# Designing a nanobody against a four helix bundle protein

The target is a four helix bundle protein from Bacteria candidate phyla, possibly a single domain of it.

Target sequence: MQFLNGFRKLIVWQEAHKLTVQIYKETAGFPKTELYGITNQLRRASSSIGAQIAEGSRMKTAAHRSVYYERAYASAAEVDNFLQLSLDLKYFRHENYENVLSAVNRVSYLLHQLIESLEK

Starting nanobody, numbered sequentially along the chain: QVQLVESGGGLVQSGDSLRLSCTASGRLSSLSVVGWYRQAPGKRRELVADIPSNGDTLYADSVKGRFTISRDNTKDTVYLQMNSLKPEDTAVYYCNAWDKSTRTQYWGKGTQVTVSS

The predicted pose of the binder on its target:
Amino acid sequence: MQFLNGFRKLIVWQEAHKLTVQIYKETAGFPKTELYGITNQLRRASSSIGAQIAEGSRMKTAAHRSVYYERAYASAAEVDNFLQLSLDLKYFRHENYENVLSAVNRVSYLLHQLIESLEK
Amino acid sequence: QVQLVESGGGLVQSGDSLRLSCTASGRLSSLSVVGWYRQAPGKRRELVADIPSNGDTLYADSVKGRFTISRDNTKDTVYLQMNSLKPEDTAVYYCNAWDKSTRTQYWGKGTQVTVSS
């Protein structure tokens, strides 16, 4: 389907997908007691970013697309929150935390640009 | 409020190099992501490269291997080194920065790059 292929061509979706994969890798080393806690929350929030972008790309109007992209933006902020918590709980090496945070910041940046392009 | 001023654009021949500079009026290190966009006549503005405050750079496929983005926080300046320029690179190049804490972005006024045959 051309629309499904369409969202895969969006740089922001590609970066969101990479971020989600990285979070799955990083959280694999979290304590097993967190499997249904912060590990689950990070994996859910990060994967929601790409999902909301994909859903938004199927909407017919800019206004409807913007609603989904804003939800993706909010999910990126949720990832930022849980990353900070993970660092403070000592589940992240500081270097790995900085790399993931940088990826979140890029995704948020690209989402903001995508949203702004609709509101011209 | 942050102002961004681009410089270094001009007219060059195919195969030449140019280095664009973007100087921020405030502290560059406080901006979450800084990047370069370009807009050719009749086309949409497109991402060329970005560089977050830390972490890896990102490049559009069309410029990978030819362009390099870098930053110097002591000079509050971001650079775009453009090598092996092609006529297809002709565009107005804009510097852009984003501050996640205020959800605010800043655009420069642009600098023209023209690459002749």

All structures here are computer models, and every effect on binding is predicted from them rather than measured.

## Step 1: Gly35 to Leu

Is predicted binding worse or better when the binder's Gly35 is changed to Leu?

Result: Much worse. Gly35, in CDR1, only grazes the target's Tyr109. Leucine reaches that ring, but the binder's Tyr37 loses its hydrogen bond and packing with Tyr109, and its Val33 loses the target's Asn105. The added bulk probably displaces well-fitted neighbors. The starting design remains the baseline.

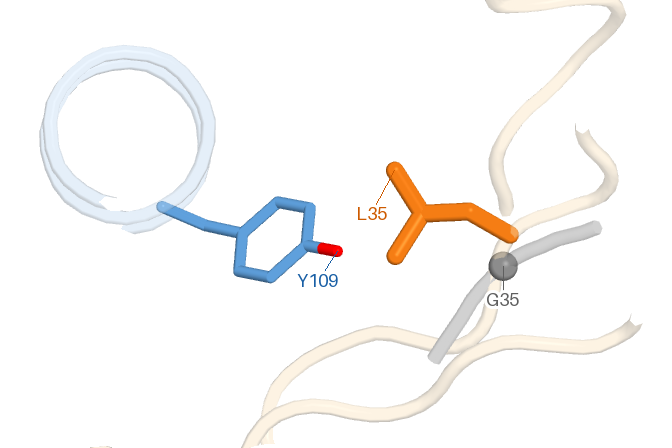
Gly35 to Leu beside Tyr109, with the old side chain gray, the new one orange and target residues blue. The close-ups each come from a single predicted structure, whose polar contacts are dashed; the text counts only contacts that most of the models share.

## Step 2: Pro52 to Ala and Gln105 to Phe

With Pro52 to Ala and Gln105 to Phe, is the binder expected to hold the target any differently?

Result: Not really; about the same. In CDR2, alanine gives up most of proline's contact with the target's Ser102 and Arg106. In CDR3, glutamine rests against the target's His112 and hydrogen-bonds to Gln113, whereas phenylalanine spreads across Tyr109, His112, Gln113 and Glu116 without that bond. Gains and losses may cancel, and neither mutation is kept.

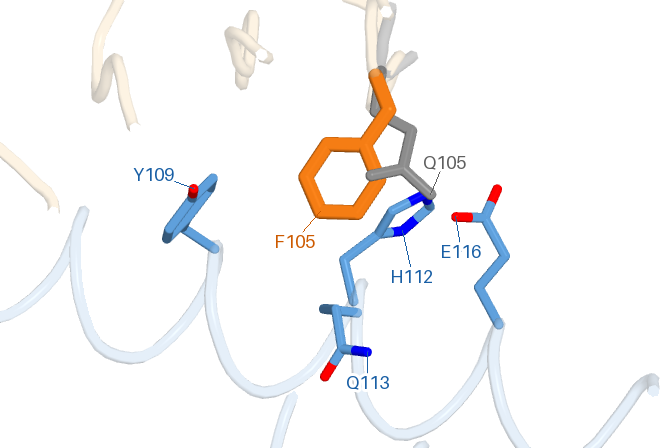
Gln105 to Phe with the target's Tyr109, His112, Gln113 and Glu116.

## Step 3: Gly35 to Phe and Pro52 to Ala

Is the variant with Gly35 to Phe and Pro52 to Ala predicted to bind more tightly than the baseline?

Result: No, far less tightly. The modelled complex is too uncertain to give contacts. Ala52 is tolerated alongside Phe105 in step 2, so suspicion falls on Phe35, which may crowd the target's Tyr109 as leucine seems to.

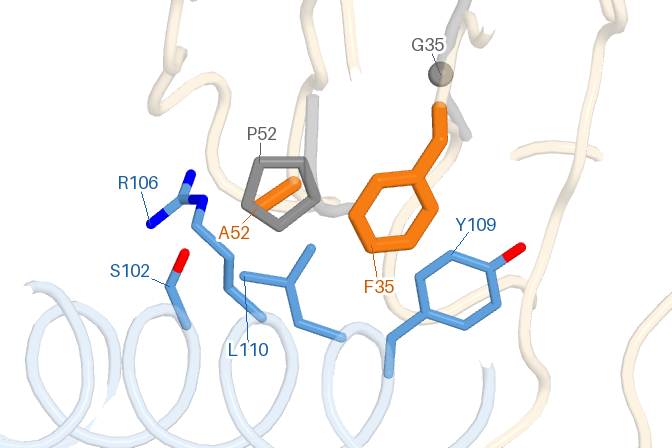
Gly35 to Phe and Pro52 to Ala with the target's Ser102, Arg106, Tyr109 and Leu110.

## Step 4: Trp98 to Thr

Is computed binding worse or better with Trp98 to Thr?

Result: Much worse. This CDR3 tryptophan lies against the target's Tyr73, Ser108, Tyr109 and His112, a largely aromatic patch. The variant has no reliable placement on the target, plausibly because a small, polar threonine cannot cover that surface.

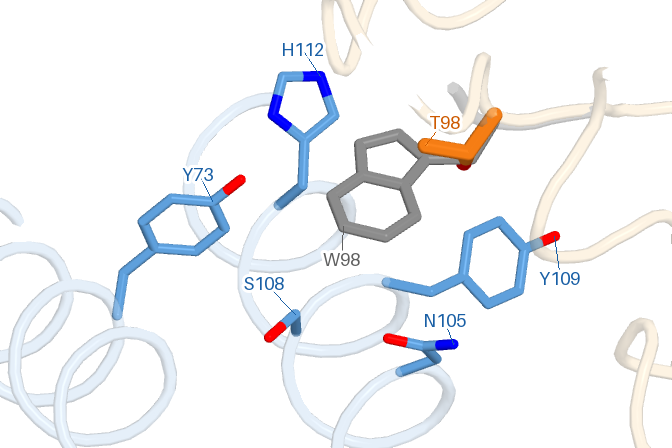
Trp98 to Thr, laid onto the baseline pose, with the target's Tyr73, Asn105, Ser108, Tyr109 and His112.

## Step 5: Leu58 to Phe

If we swap the binder's Leu58 for Phe, does its predicted hold change?

Result: Yes, it loses much of its hold. Leu58, in CDR2, nestles against the target's Glu15 and Arg106. Phenylalanine is also hydrophobic, but its larger, rigid ring may not fit there. No dependable model of the complex emerges to confirm this.

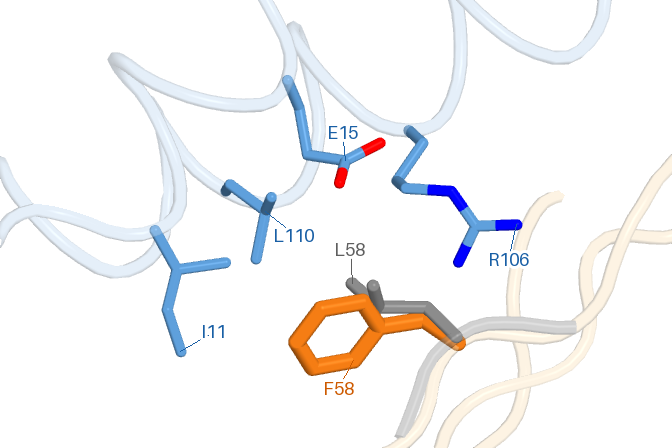
Leu58 to Phe with the target's Ile11, Glu15, Arg106 and Leu110.

## Step 6: Asp50 to Leu and Arg103 to Tyr

Do Asp50 to Leu and Arg103 to Tyr give tighter predicted binding than the baseline?

Result: No, weaker. Asp50, in CDR2, forms a salt bridge with the target's Arg106 and touches Tyr109. Leucine contacts both and adds Leu110, but has no charge. Arg103, in CDR3, pairs with the target's Glu70, hydrogen-bonds to His112 and leans on Tyr73; tyrosine keeps only the last. Either lost salt bridge could account for the decline.

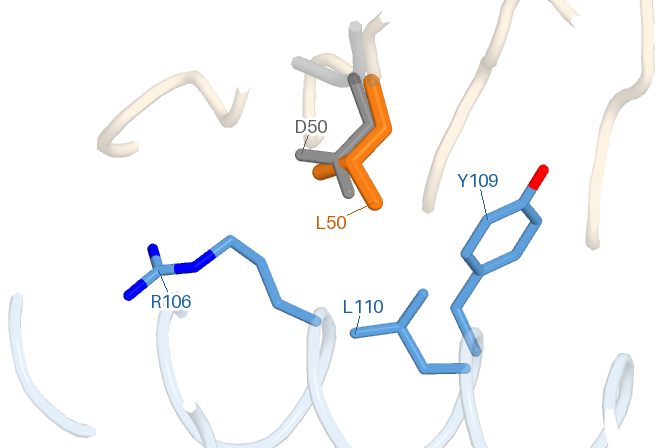
Asp50 to Leu with the target's Arg106, Tyr109 and Leu110.

## Step 7: Arg103 to Val

Is modelled binding worse or better with Arg103 to Val alone?

Result: Worse. Valine scarcely reaches the target's Tyr73 and cannot replace arginine's bonds to Glu70 and His112. The binder's Trp98 also slips off Tyr73. This single mutation suggests that arginine's length and positive charge matter in their own right.

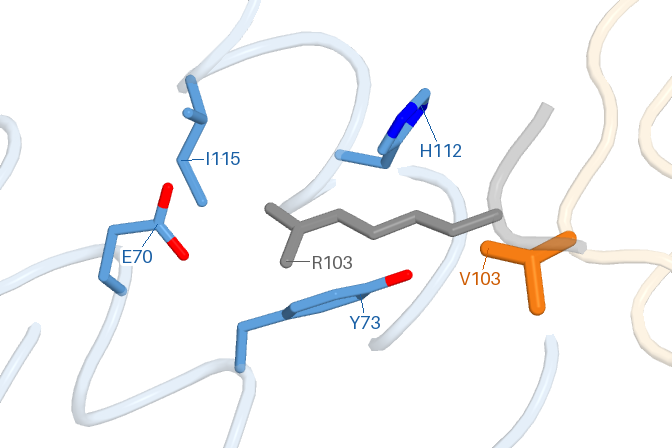
Arg103 to Val with the target's Glu70, Tyr73, His112 and Ile115.

## Step 8: Asp50 to Glu and Arg103 to Glu

With Asp50 to Glu and Arg103 to Glu, should we expect a different hold on the target?

Result: Yes, a far weaker predicted hold. The binder's position becomes uncertain, so the explanation rests on chemistry. Glu103 would bring a negative charge toward the target's Glu70, inviting repulsion. Glu50 keeps the charge that suits the target's Arg106 but may be too long. Their effects cannot be separated.

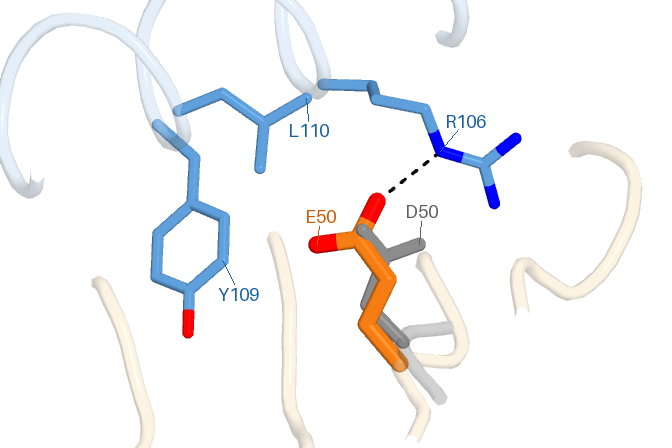
Asp50 to Glu with the target's Arg106, Tyr109 and Leu110.

## Step 9: Thr57 to Ser and Arg103 to Ile

Is the variant with Thr57 to Ser and Arg103 to Ile computed to bind more tightly than the baseline?

Result: No, less tightly. Position 57, in CDR2, only brushes the target's Arg106 with either side chain. Ile103 loses the bonds to the target's Glu70 and His112 and hardly meets Tyr73, while the binder's Trp98 comes away from Tyr73 and His112. The resemblance to step 7 points to the missing arginine.

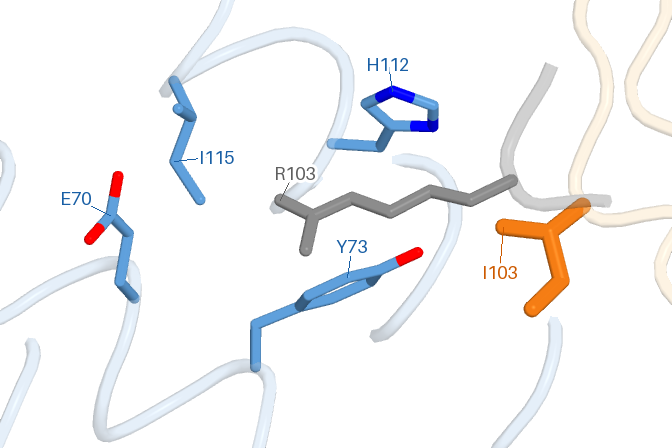
Arg103 to Ile with the target's Glu70, Tyr73, His112 and Ile115.

## Step 10: Val33 to Ser

Does Val33 to Ser make predicted binding worse or better?

Result: Much worse. Val33, in CDR1, sits against the target's Asn105 and Tyr109. Serine is smaller and polar, so it probably leaves a gap where a nonpolar surface meets the tyrosine. The variant yields no trustworthy arrangement to inspect.

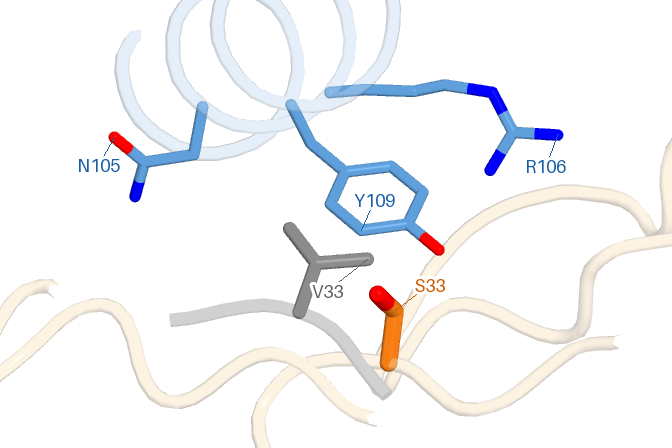
Val33 to Ser with the target's Asn105, Arg106 and Tyr109.

## Step 11: Lys100 to Tyr

If we swap the binder's Lys100 for Tyr, does the modelled hold differ?

Result: Yes, it weakens sharply. This CDR3 lysine forms a salt bridge with the target's Asp80 and both touches and hydrogen-bonds to Asn105. Tyrosine offers a stiff, neutral ring in place of a flexible, charged chain, which may be why the variant finds no convincing fit.

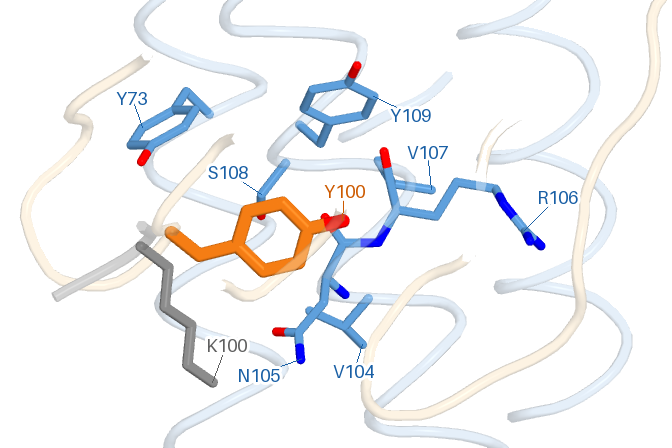
Lys100 to Tyr, laid onto the baseline pose, with the target's Tyr73 and the stretch from Val104 to Tyr109.

## Step 12: Val33 to Trp and Arg103 to Met

Are Val33 to Trp and Arg103 to Met predicted to tighten binding relative to the baseline?

Result: No, they weaken it greatly. The model cannot place this binder with confidence. Tryptophan may overfill valine's space beside the target's Asn105 and Tyr109, and methionine cannot form a salt bridge with Glu70. Both mutations could contribute.

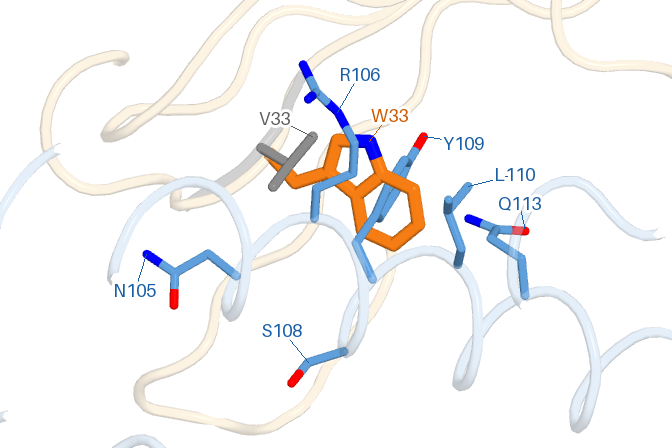
Val33 to Trp, laid onto the baseline pose, with the target's Asn105, Arg106, Ser108, Tyr109, Leu110 and Gln113.

## Step 13: Trp98 to Phe

Is predicted binding worse or better with Trp98 to Phe?

Result: Better. Phenylalanine meets the same target residues as tryptophan: Tyr73, Ser108, Tyr109 and His112. The contacts therefore do not explain the gain. A smaller ring may fit more comfortably while still supplying the aromatic surface that threonine lacks in step 4. Phe98 is carried into the new baseline.

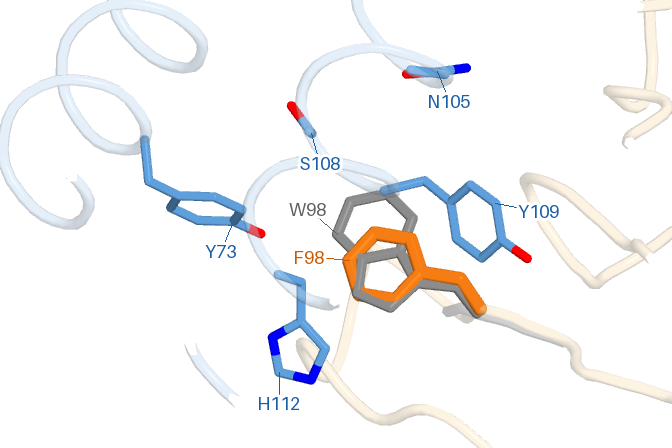
Trp98 to Phe with the target's Tyr73, Asn105, Ser108, Tyr109 and His112.

## Step 14: Pro52 to Thr and Gln105 to Asn

With Pro52 to Thr and Gln105 to Asn, does the binder's computed hold change?

Result: Yes, it loses much of its hold. Thr52 keeps proline's contact with the target's Arg106 and adds a hydrogen bond to Ser102. The binder's Asn105 keeps glutamine's links to the target's His112 and Gln113 and adds a bond to Glu116. Elsewhere, Val33 loses the target's Asn105 and Phe98 loses its Ser108. Extra hydrogen bonds evidently do not guarantee a better overall fit.

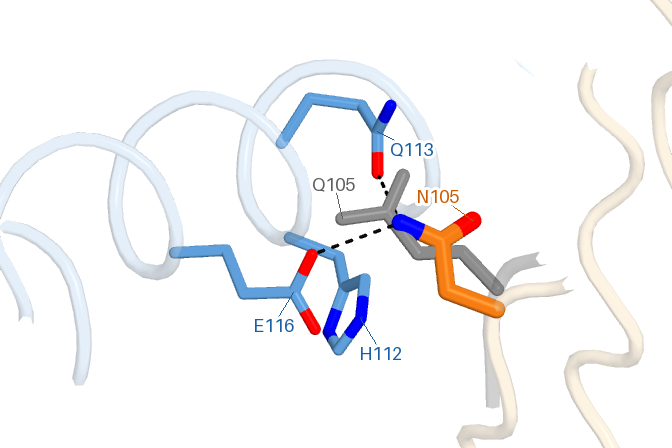
Gln105 to Asn with the target's His112, Gln113 and Glu116.

## Step 15: Pro52 to Thr

Is Pro52 to Thr alone expected to bind more tightly than the baseline?

Result: No, far less tightly. Proline lies against the target's Arg106, and with threonine the complex has no well-defined arrangement. This mutation could by itself account for step 14. Its branched, polar side chain may disturb how CDR2 sits on the helix.

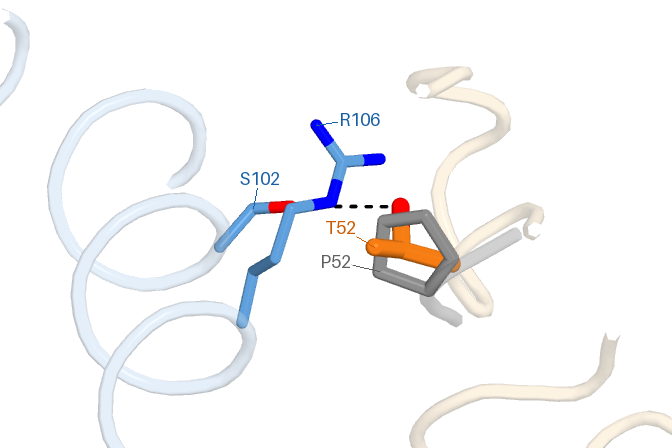
Pro52 to Thr with the target's Ser102 and Arg106.

## Step 16: Thr57 to Ala and Gln105 to Asn

Is modelled binding worse or better with Thr57 to Ala and Gln105 to Asn?

Result: Better. The binder's shorter Asn105 gives up glutamine's packing with the target's His112 but hydrogen-bonds to both Gln113 and Glu116. Ala57, like threonine, only skims the target's Arg106. Nearby, the binder's Asn54 switches a hydrogen bond from the target's Glu98 to Asn99 and settles against Ser102. Neither mutation is tested alone, so the credit belongs to the pair, and both join Phe98 in the baseline.

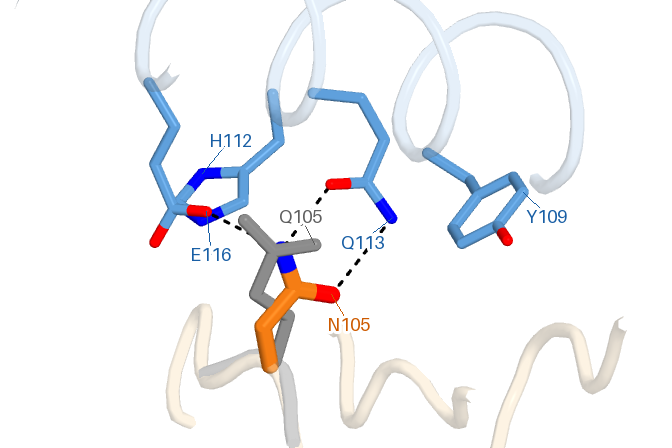
Gln105 to Asn with the target's Tyr109, His112, Gln113 and Glu116.

## Step 17: Pro52 to Thr

If we put Pro52 to Thr into this updated baseline, does the predicted hold differ?

Result: Yes, it drops steeply. Threonine trades proline's packing against the target's Ser102 for a hydrogen bond and stays in touch with Arg106. However, the binder's Ser32 and Val33 lose the target's Asn105, and its Asn54 loses the bond to Asn99. The new bond seems to come at the cost of unseating CDR1 and CDR2.

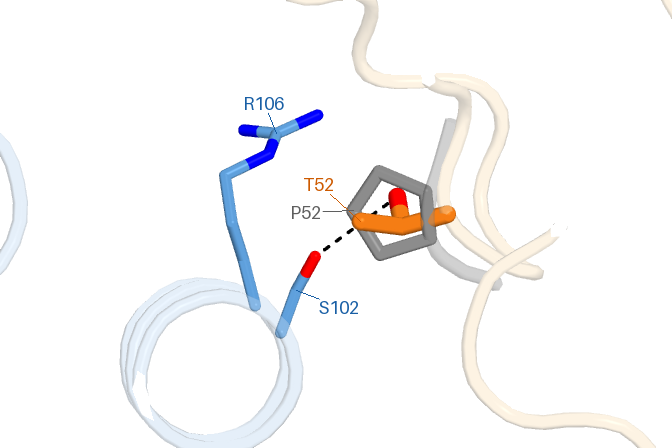
Pro52 to Thr with the target's Ser102 and Arg106.

## Step 18: Pro52 to Gln and Arg103 to Asn

Is the variant with Pro52 to Gln and Arg103 to Asn predicted to bind more tightly than the baseline?

Result: No, far less tightly. Gln52 keeps proline's contacts and hydrogen-bonds to the side chain and backbone of the target's Ser102, yet the binder's Ser32, Val33 and Asn54 suffer the same losses as in step 17. Asn103 hydrogen-bonds to the target's Tyr73 but loses Glu70 and His112. Both mutations probably cost something.

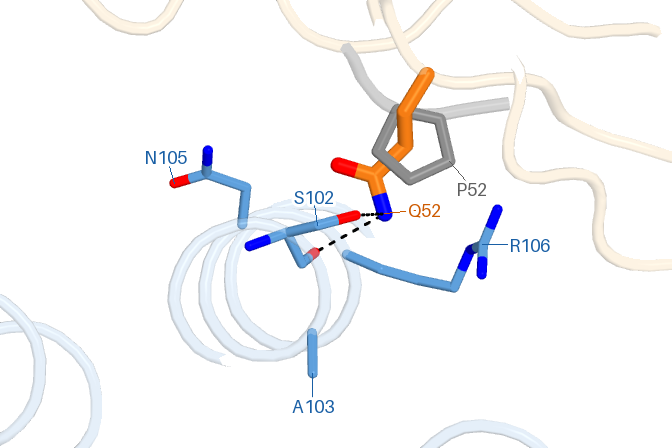
Pro52 to Gln with the target's Ser102, Ala103, Asn105 and Arg106.

## Step 19: Gly35 to Arg and Phe98 to Tyr

Is computed binding worse or better with Gly35 to Arg and Phe98 to Tyr?

Result: Much worse. No credible binding geometry emerges. Arginine brings bulk and charge to the apparently tight space beside the target's Tyr109, while tyrosine adds a hydroxyl to the ring facing Tyr109 and His112. Earlier results at position 35 make arginine the likelier cause, leaving Tyr98's own effect unknown.

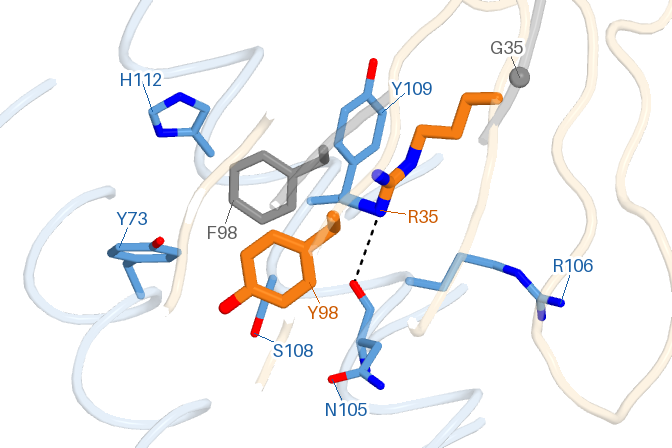
Gly35 to Arg and Phe98 to Tyr with the target's Tyr73, Asn105, Arg106, Ser108, Tyr109 and His112.

## What the target wants from a binder

The best design is the baseline from step 16, carrying Thr57 to Ala, Trp98 to Phe and Gln105 to Asn. It is predicted to bind far better than the starting nanobody, with a confidently modelled interface.

Final sequence: QVQLVESGGGLVQSGDSLRLSCTASGRLSSLSVVGWYRQAPGKRRELVADIPSNGDALYADSVKGRFTISRDNTKDTVYLQMNSLKPEDTAVYYCNAFDKSTRTNYWGKGTQVTVSS

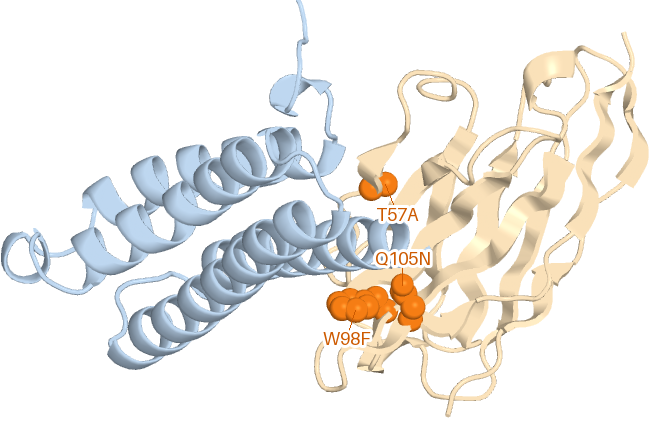
The final complex, with the target pale blue, the binder pale orange and the side chains that differ from the start as orange spheres.

The predictions favor a close fit around the target's Tyr109. On the binder, that means a compact hydrophobic Val33, glycine at 35 and an aromatic ring at 98, where phenylalanine outperforms tryptophan. The binder's Tyr37 and Asn96, never varied, hydrogen-bond to the same tyrosine.

Around this center, the models favor complementary charges: the binder's Asp50 with the target's Arg106, Lys100 with Asp80, and Arg103 with Glu70. The evidence is most direct for Lys100 and Arg103, since Asp50 is never changed alone. The binder's Pro52 and Leu58 suit the surface around the target's Arg106, and its Asn105, introduced together with Ala57, supplies a short polar side chain for Gln113 and Glu116.

The predictions argue against bulk at binder position 35, small polar residues at 33 or 98, phenylalanine at 58, threonine and probably glutamine at 52, and loss of the positive charge at 100 or 103. A new contact is unlikely to help if making it pulls neighboring residues off the target.